# Nanobody substitutions at the surface of a Tepidamorphaceae HPt domain

The target was an HPt domain-containing protein from Tepidamorphaceae, and the sequence used may represent a single domain of it. The site was almost entirely helical, with a nonpolar patch bordered by histidines, acidic residues and arginines.

Target sequence: MEKRMGRSANTHRTPEAISVTPTAPPVDLVHLTRHSLGDTELEREVLQLFVAQSSVYLNRLKEASNGEQWRRATRTISGAARGIGAWNLAASADTAALFGHNVEDDRSRNAIIDVENQITLVNAYIRSLFLIH

Starting nanobody: EVQLVESGGGLVQAGGFLRLSCELRGSSFRLVAVAWFRQAPGKEREFVAGMNFLTYYAEFVKGRFTISRDNAKSTVYLQMSSLKPEDTAIYFCARSNDFFGPRDPEDFDYWGRGTQVTVSS

Backbone model:
Amino acid sequence: MEKRMGRSANTHRTPEAISVTPTAPPVDLVHLTRHSLGDTELEREVLQLFVAQSSVYLNRLKEASNGEQWRRATRTISGAARGIGAWNLAASADTAALFGHNVEDDRSRNAIIDVENQITLVNAYIRSLFLIH
Amino acid sequence: EVQLVESGGGLVQAGGFLRLSCELRGSSFRLVAVAWFRQAPGKEREFVAGMNFLTYYAEFVKGRFTISRDNAKSTVYLQMSSLKPEDTAIYFCARSNDFFGPRDPEDFDYWGRGTQVTVSS
């Protein structure tokens, strides 16, 4: 939380000076632009594809019935998150991987909830970038 | 129809290098992942290297192999160096609509026929 609370040099006014949280945005757009080499249409398509595929990834995690399926599901989510610069989502997926699969374990259920919450935040952020108007 | 055509395999001495090529026909690179897998006799097909707009590698080959592409030629490359006898295998190129870094064979919808790499000691 130190970035905004530390009074970053951004007393300047950017077009996107609206900051609704003291934390970093759910998607690191600098990371995305670096790897797209500034192709903004590719960036848009990649982000929209993530929104479209994220429910499939989450369902795979929810439906995992053994440790192998669980590890694969968490790895997929972590990799996708890192690809678009969604670092908090990646951290949630990595944490889920550490707990392992156990349908009777509150940690596994809570890990799924945390991942789902992060996907929801990421998707909402992405949709806000492409609001019509 | 999507077709993947590998080339560049062959026989090489340990410590040598090869460059494998995979031409994607009937497909663009946009929003797809392309990867190299390998299969040694009696073993399961295993991931080697993959590419969307990032590159990613299996732990055992990181540092020795480099994946790259040429969009104008619709071709993905695997530059292999410091080759070891353990690298002997049939190498397969594969494509997936799952853009975000798939590593498991079941994530890939299209496969080439493979190219043999043989590394002699």

All structures and binding outcomes here were computational estimates, and none was measured experimentally. Residues are numbered sequentially along each chain, not by an antibody scheme.

In the starting model, the binder's CDR1 placed Arg30 and Leu31 against the target helix bearing Leu42, Glu45 and Val46. In CDR2, Phe53 and Leu54 met target His35. CDR3 laid Phe99 and Phe100 on the nonpolar patch and paired Asp104 and Glu106 with target Arg72. Each variant was built on and compared with the reference, meaning the best design up to that point.

## The nonpolar patch and the CDR2 contact

Arg30Leu with Phe100Gly scored far below the starting design. Binder Arg30 had formed a salt bridge with target Glu45, while Phe100 had rested against target Val46, Leu49, Phe50, Tyr57, Ala80 and Ile84. The variant could not be placed reliably, so its contacts were unknown. Glycine has no side chain to cover that patch, a likely cost, although the lost charge may also have mattered.

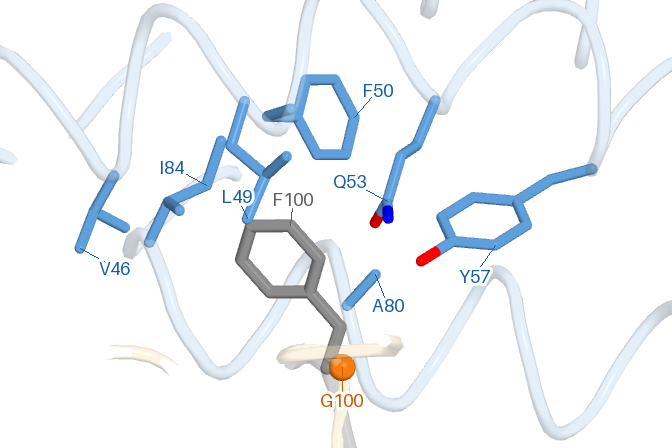
Phe100Gly is overlaid on the earlier design's pose, with the old side chain gray, the new residue orange and target residues, including Val46, Phe50 and Ile84, blue. Only one of the repeated predictions is pictured each time, with dashes for its possible hydrogen bonds; the discussion ignores those that don't recur across predictions.

Phe53Trp with Gly101Gln had higher predicted affinity and became the reference. Binder Trp53 kept the phenylalanine's contacts with target Leu32, His35 and Val46, extended to Ser36 and Leu42, and hydrogen-bonded to the Gly83 backbone. An indole offers both a broader face and an NH donor, which plausibly suited this spot. Binder Gln101 touched target Gly79, where glycine had made no lasting contact, and binder Leu31 gained contact with target Leu42. This comparison did not separate the two substitutions.

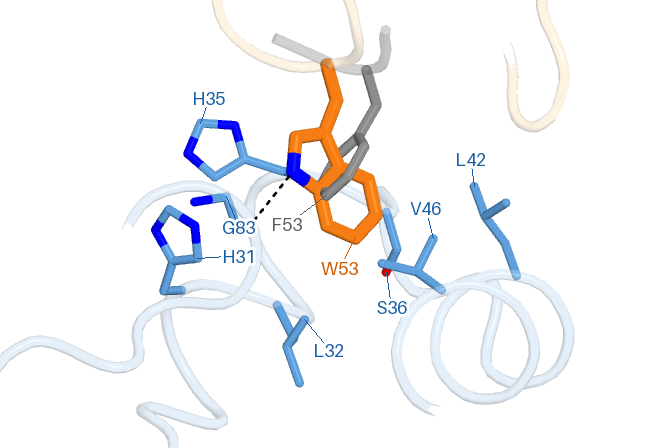
Phe53Trp is shown with target Leu32, His35, Ser36, Leu42, Val46 and Gly83.

Combining Leu54Lys and Asp104Tyr lowered predicted affinity. Binder Lys54 lay against target His31 and His35, as leucine had. Tyr104 still touched target Arg72 but could not form the aspartate's salt bridge. Losing that charge pair, or bringing a positive charge beside the histidines, could explain the drop.

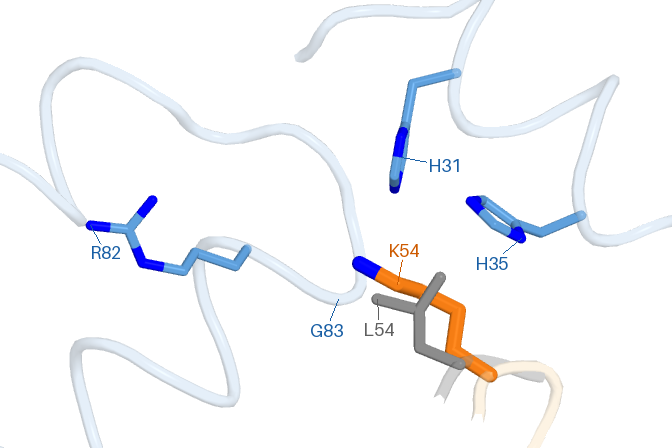
Leu54Lys is shown beside target His31, His35, Arg82 and Gly83.

The variant carrying Phe99Met and Phe100Leu scored below the reference. Binder residue 99 moved from target Val46 to Thr76. Leu100 retained target Leu49, Phe50 and Ala80 but no longer reached Val46, Tyr57 or Ile84. New salt bridges from binder Asp104 and Asp107 to target Arg75 and Arg60, respectively, apparently did not make up for removing both rings.

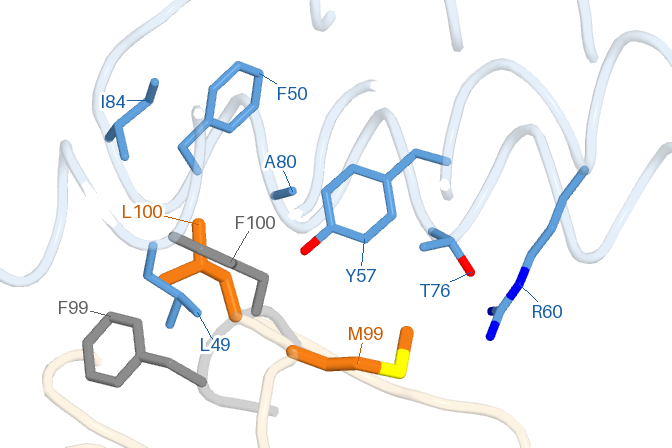
Phe99Met and Phe100Leu appear with target Leu49, Phe50, Tyr57, Thr76, Ala80 and Ile84.

With Trp53Tyr alone, predicted affinity was far lower. The tyrosine kept a hydrogen bond to the target Gly83 backbone and still met Leu32, His35 and Val46, but it lost Ser36 and Leu42. Binder Leu31 also came away from target Leu42. Because the hydrogen bond survived, tryptophan's advantage probably lay in the size and shape of its fused rings.

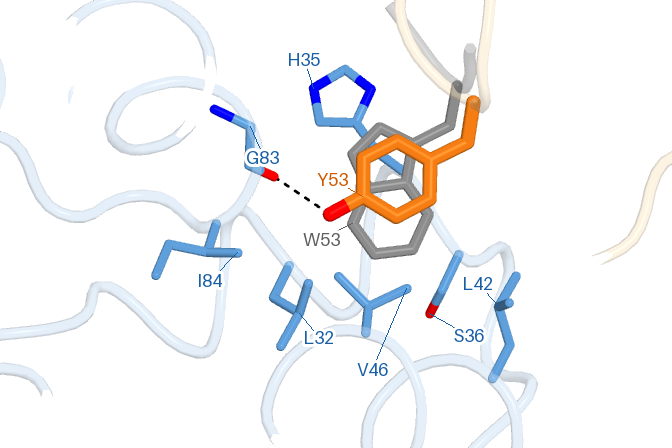
Trp53Tyr is shown among target Leu32, His35, Ser36, Leu42, Val46 and Gly83.

## The histidine edge and CDR3

Leu54Ile with Asp98Tyr scored below the reference. Binder Ile54 stayed on target His35 and exchanged His31 for Gly83. Asp98 had hydrogen-bonded to target Tyr57, whereas the bulkier Tyr98 leaned on Gln53. The lost bond or the altered branching at position 54 may have outweighed gains elsewhere, which included a backbone hydrogen bond from binder Asn97 to target Gln53.

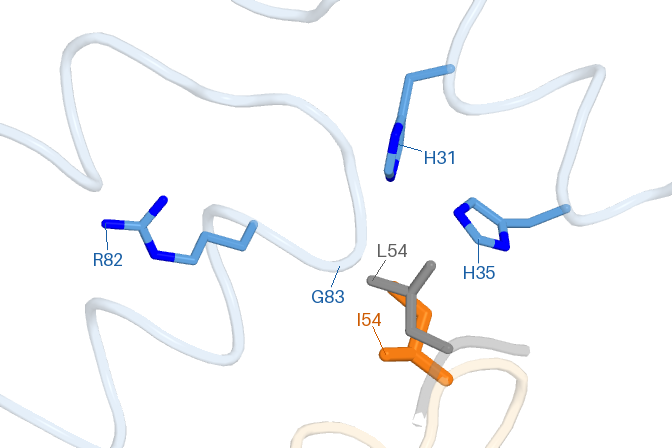
Leu54Ile is shown with target His31, His35, Arg82 and Gly83.

Pairing Leu54Ile with Phe100Gln gave far lower predicted affinity. Binder Ile54 touched only target His35, and Gln100 left the phenylalanine's whole contact surface for target Thr76. A polar amide is a poor match for leucine, valine and phenylalanine side chains, so position 100 was the likelier cause, though it was not changed alone.

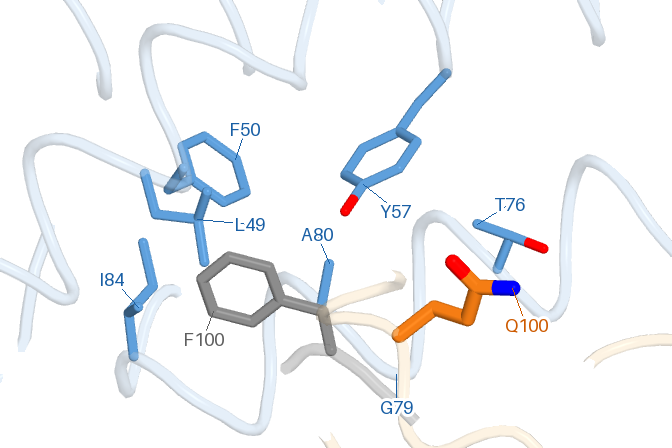
Phe100Gln appears with target Leu49, Phe50, Tyr57, Thr76, Ala80 and Ile84.

Leu54Lys and Phe99Trp together scored far below the reference. Binder Leu54 had contacted target His31 and His35, and Phe99 had contacted Val46. No dependable arrangement of the new complex emerged, so contacts could not show whether the added charge or the larger ring was responsible.

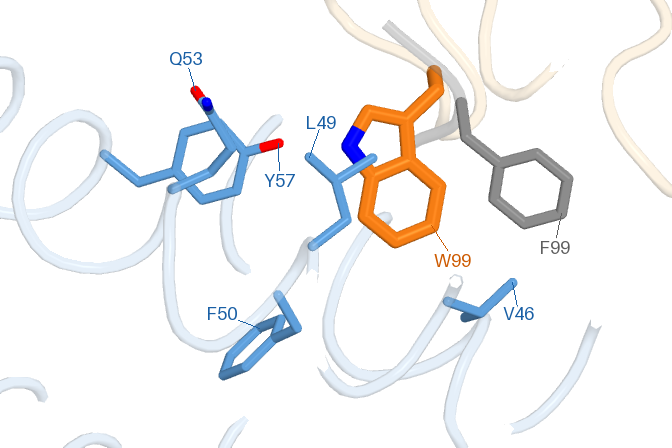
Phe99Trp is shown with target Val46, Leu49, Phe50, Gln53 and Tyr57.

For Phe99Met with Arg103Phe, predicted affinity was lower. The binder shifted, and Met99 met target Leu49 in place of Val46. Binder Arg103 had lain against the like-charged target Arg75, while Phe103 found no stable partner. Binder Asp104 now paired with Arg75, but any relief of repulsion seemed insufficient to offset the other changes, including the loss of binder Gln101's contact with target Gly79.

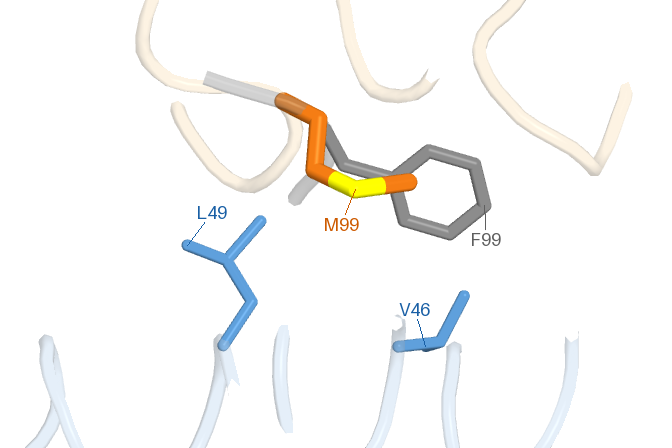
Phe99Met is shown next to target Val46 and Leu49.

Pro102Val scored above the reference and was carried forward. Neither residue at this CDR3 position made sustained contact with the target, but its neighbours rearranged. Binder Gln101 moved from target Gly79 to Thr76, Asp98 gained a hydrogen bond to target Gln53, and Asp104 formed a salt bridge with target Arg75, against which binder Arg103 no longer rested. Proline restricts the backbone, so replacing it may have let the loop settle more favorably.

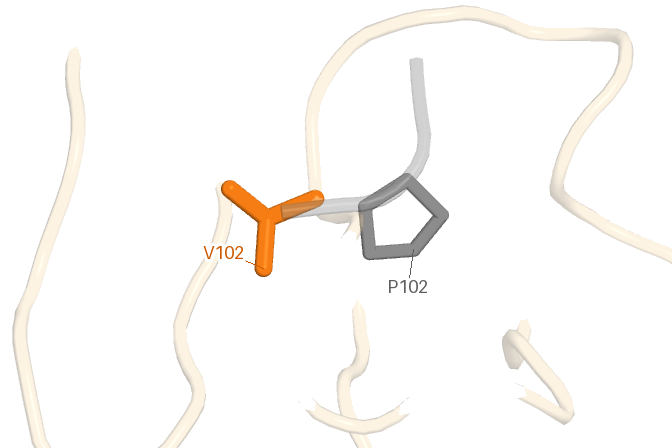
Pro102Val is shown with no target residue near enough to be drawn.

Leu54Met with Phe108Leu gave higher predicted affinity, and both entered the reference. Binder Met54 touched target His31 and His35, as leucine had, and also reached Gly83. Neighbouring Trp53 gained a backbone hydrogen bond to His35, while binder Asp98 lost its bond to target Gln53. Methionine's flexible, unbranched chain may have fitted this edge better. Binder position 108 had no persistent target contact before or after, but an indirect contribution could not be excluded.

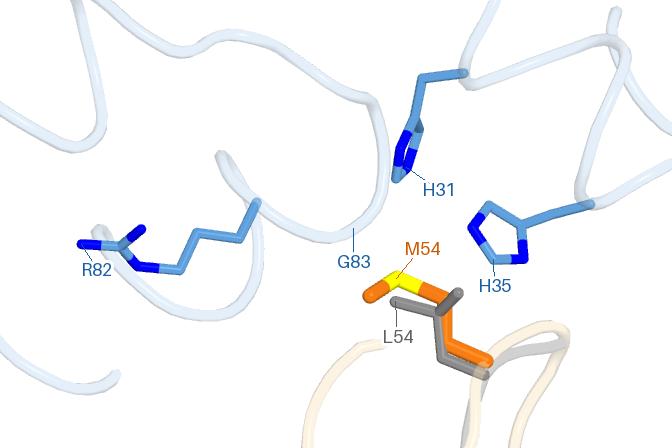
Leu54Met is shown beside target His31, His35, Arg82 and Gly83.

## The CDR1 rim and the CDR3 contacts

Arg30Lys left predicted affinity about unchanged, and the reference kept arginine. Binder Arg30 had formed salt bridges with target Asp39 and Glu45 and touched Leu42. Lysine retained only the Glu45 bridge, suggesting that a positive charge near that glutamate supplied most of what this position contributed.

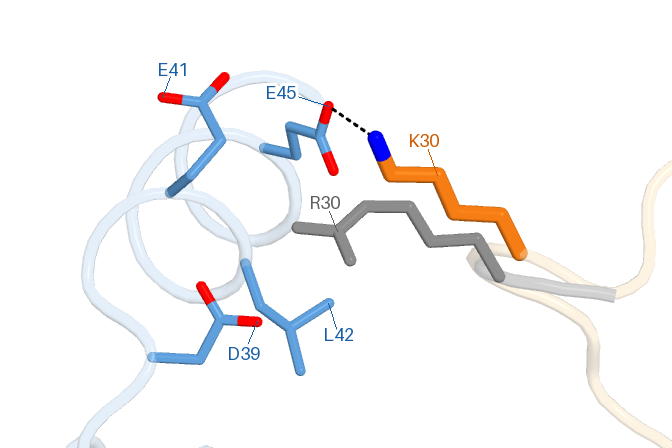
Arg30Lys appears with target Asp39, Glu41, Leu42 and Glu45.

Arg30Met combined with Asp98Gly scored below the reference. Binder Met30 preserved contact with target Leu42 but had no charge to pair with Asp39 or Glu45. Gly98 gave up both packing and hydrogen bonding with target Tyr57, although binder Gln101 picked up a bond to that tyrosine. Either loss could have accounted for the result.

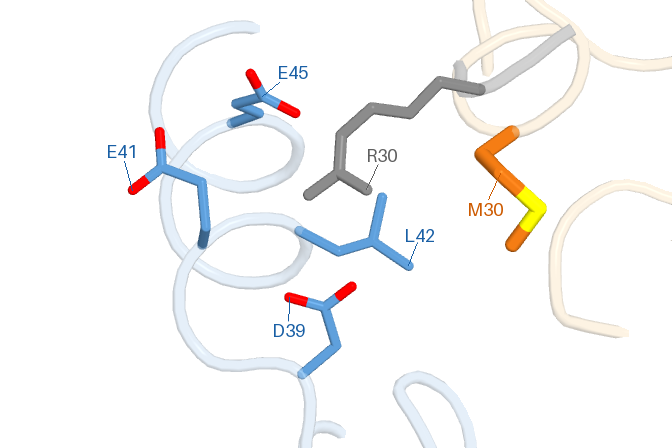
Arg30Met is shown with target Asp39, Glu41, Leu42 and Glu45.

Leu31Ser with Phe100Leu lowered predicted affinity. Binder Leu31 had lain across target Leu42, Glu45 and Leu49, whereas the small, polar serine only grazed the first two. Leu100 reached all of the phenylalanine's partners as well as target Gly83. The contacts therefore pointed toward position 31, but leucine may also fill the patch less well than a flat ring, even when it touches the same residues.

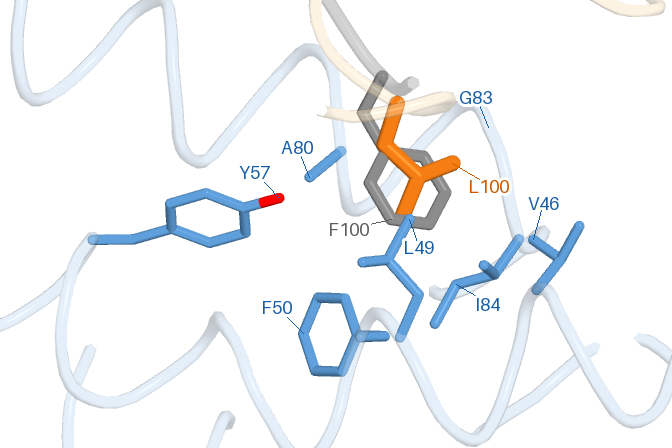
Phe100Leu is shown among target Val46, Leu49, Phe50, Ala80, Gly83 and Ile84.

The Leu31Phe and Asp104Pro variant scored below the reference. Binder Phe31 kept target Leu42 and Glu45 and traded Leu49 for Val46. Pro104 lost the aspartate's salt bridge with target Arg72 and made no consistent contact of its own. The missing charge or a stiffer loop was a plausible cause, and the effect of the ring at position 31 remained unresolved.

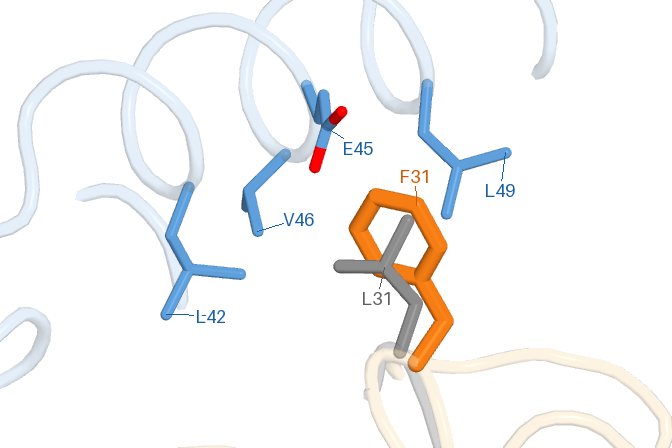
Leu31Phe appears beside target Leu42, Glu45, Val46 and Leu49.

With Leu31Asn and Phe100Val, predicted affinity was far lower. Binder Asn31 only brushed target Leu49. The short Val100 sat by target Tyr57, Gly79 and Ala80, out of contact with Val46, Leu49, Phe50 and Ile84. The hydrogen bonds from binder Trp53 to target His35 and from binder Asp98 to target Tyr57 also disappeared. Reducing nonpolar contact in both loops probably unsettled the wider interface.

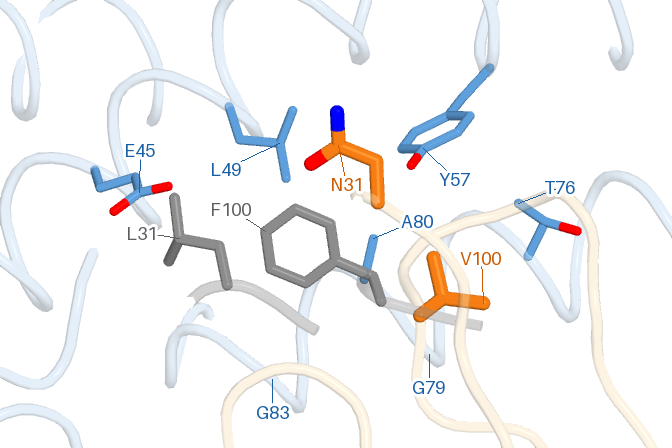
Leu31Asn and Phe100Val are shown with target Glu45, Leu49, Tyr57, Gly79 and Ala80.

Gln101Gly, which restored the starting residue, scored below the reference. Binder Gln101 had rested on target Thr76 and hydrogen-bonded to its backbone, and glycine did neither. This single substitution showed that glutamine contributed in this setting, presumably through those contacts or by making the loop less flexible.

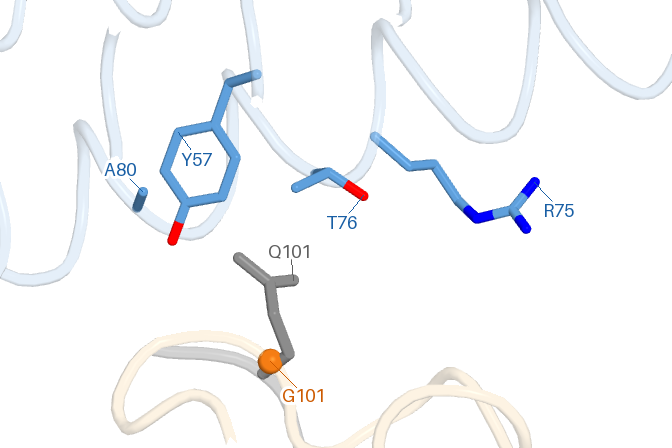
Gln101Gly is shown with target Tyr57, Arg75, Thr76 and Ala80.

## The whole interface

The best design carried Phe53Trp, Leu54Met, Gly101Gln, Pro102Val and Phe108Leu. Its predicted affinity was far higher than that of the starting nanobody, and its interface was modelled with confidence.

Final nanobody: EVQLVESGGGLVQAGGFLRLSCELRGSSFRLVAVAWFRQAPGKEREFVAGMNWMTYYAEFVKGRFTISRDNAKSTVYLQMSSLKPEDTAIYFCARSNDFFQVRDPEDLDYWGRGTQVTVSS

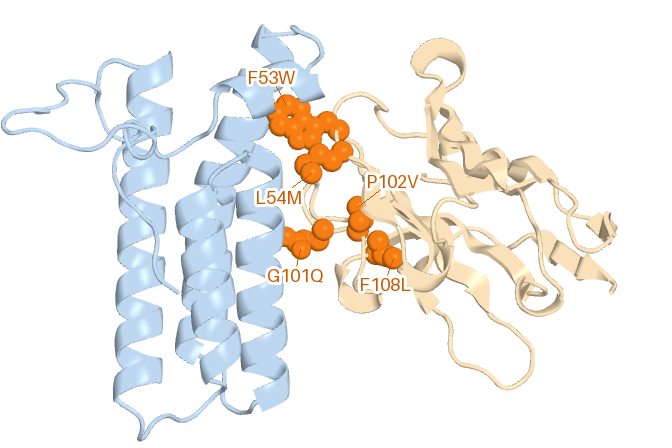
The whole final complex is shown with the target pale blue, the binder pale orange and the side chains that differ from the start as orange spheres.

The predictions favored a binder built around large aromatic side chains at positions 53 and 100. Trp53 spanned the target surface from Leu32 and His35 to Leu42 and Val46 and bonded to the Gly83 backbone, and even tyrosine was a poor replacement. Phe100 covered target Val46, Leu49, Phe50, Ala80 and Ile84. Every variant that replaced it scored lower, although each also carried another substitution. Around these anchors, the preferred binder residues were nonpolar: Leu31, Met54 and Phe99, all likewise judged from paired substitutions.

At the margins, the predictions favored complementary polar groups on the binder: arginine or lysine at position 30 facing target Glu45, Asp98 facing target Tyr57, and Gln101 reaching the target Thr76 backbone. Acidic residues at binder positions 104, 106 and 107 paired with target Arg72, and valine was preferred to proline at 102 despite making no direct contact. The changes to avoid, on this computed evidence, were shrinking either aromatic anchor, putting small or polar residues on the nonpolar patch, and removing the charges that faced target Glu45 and Arg72.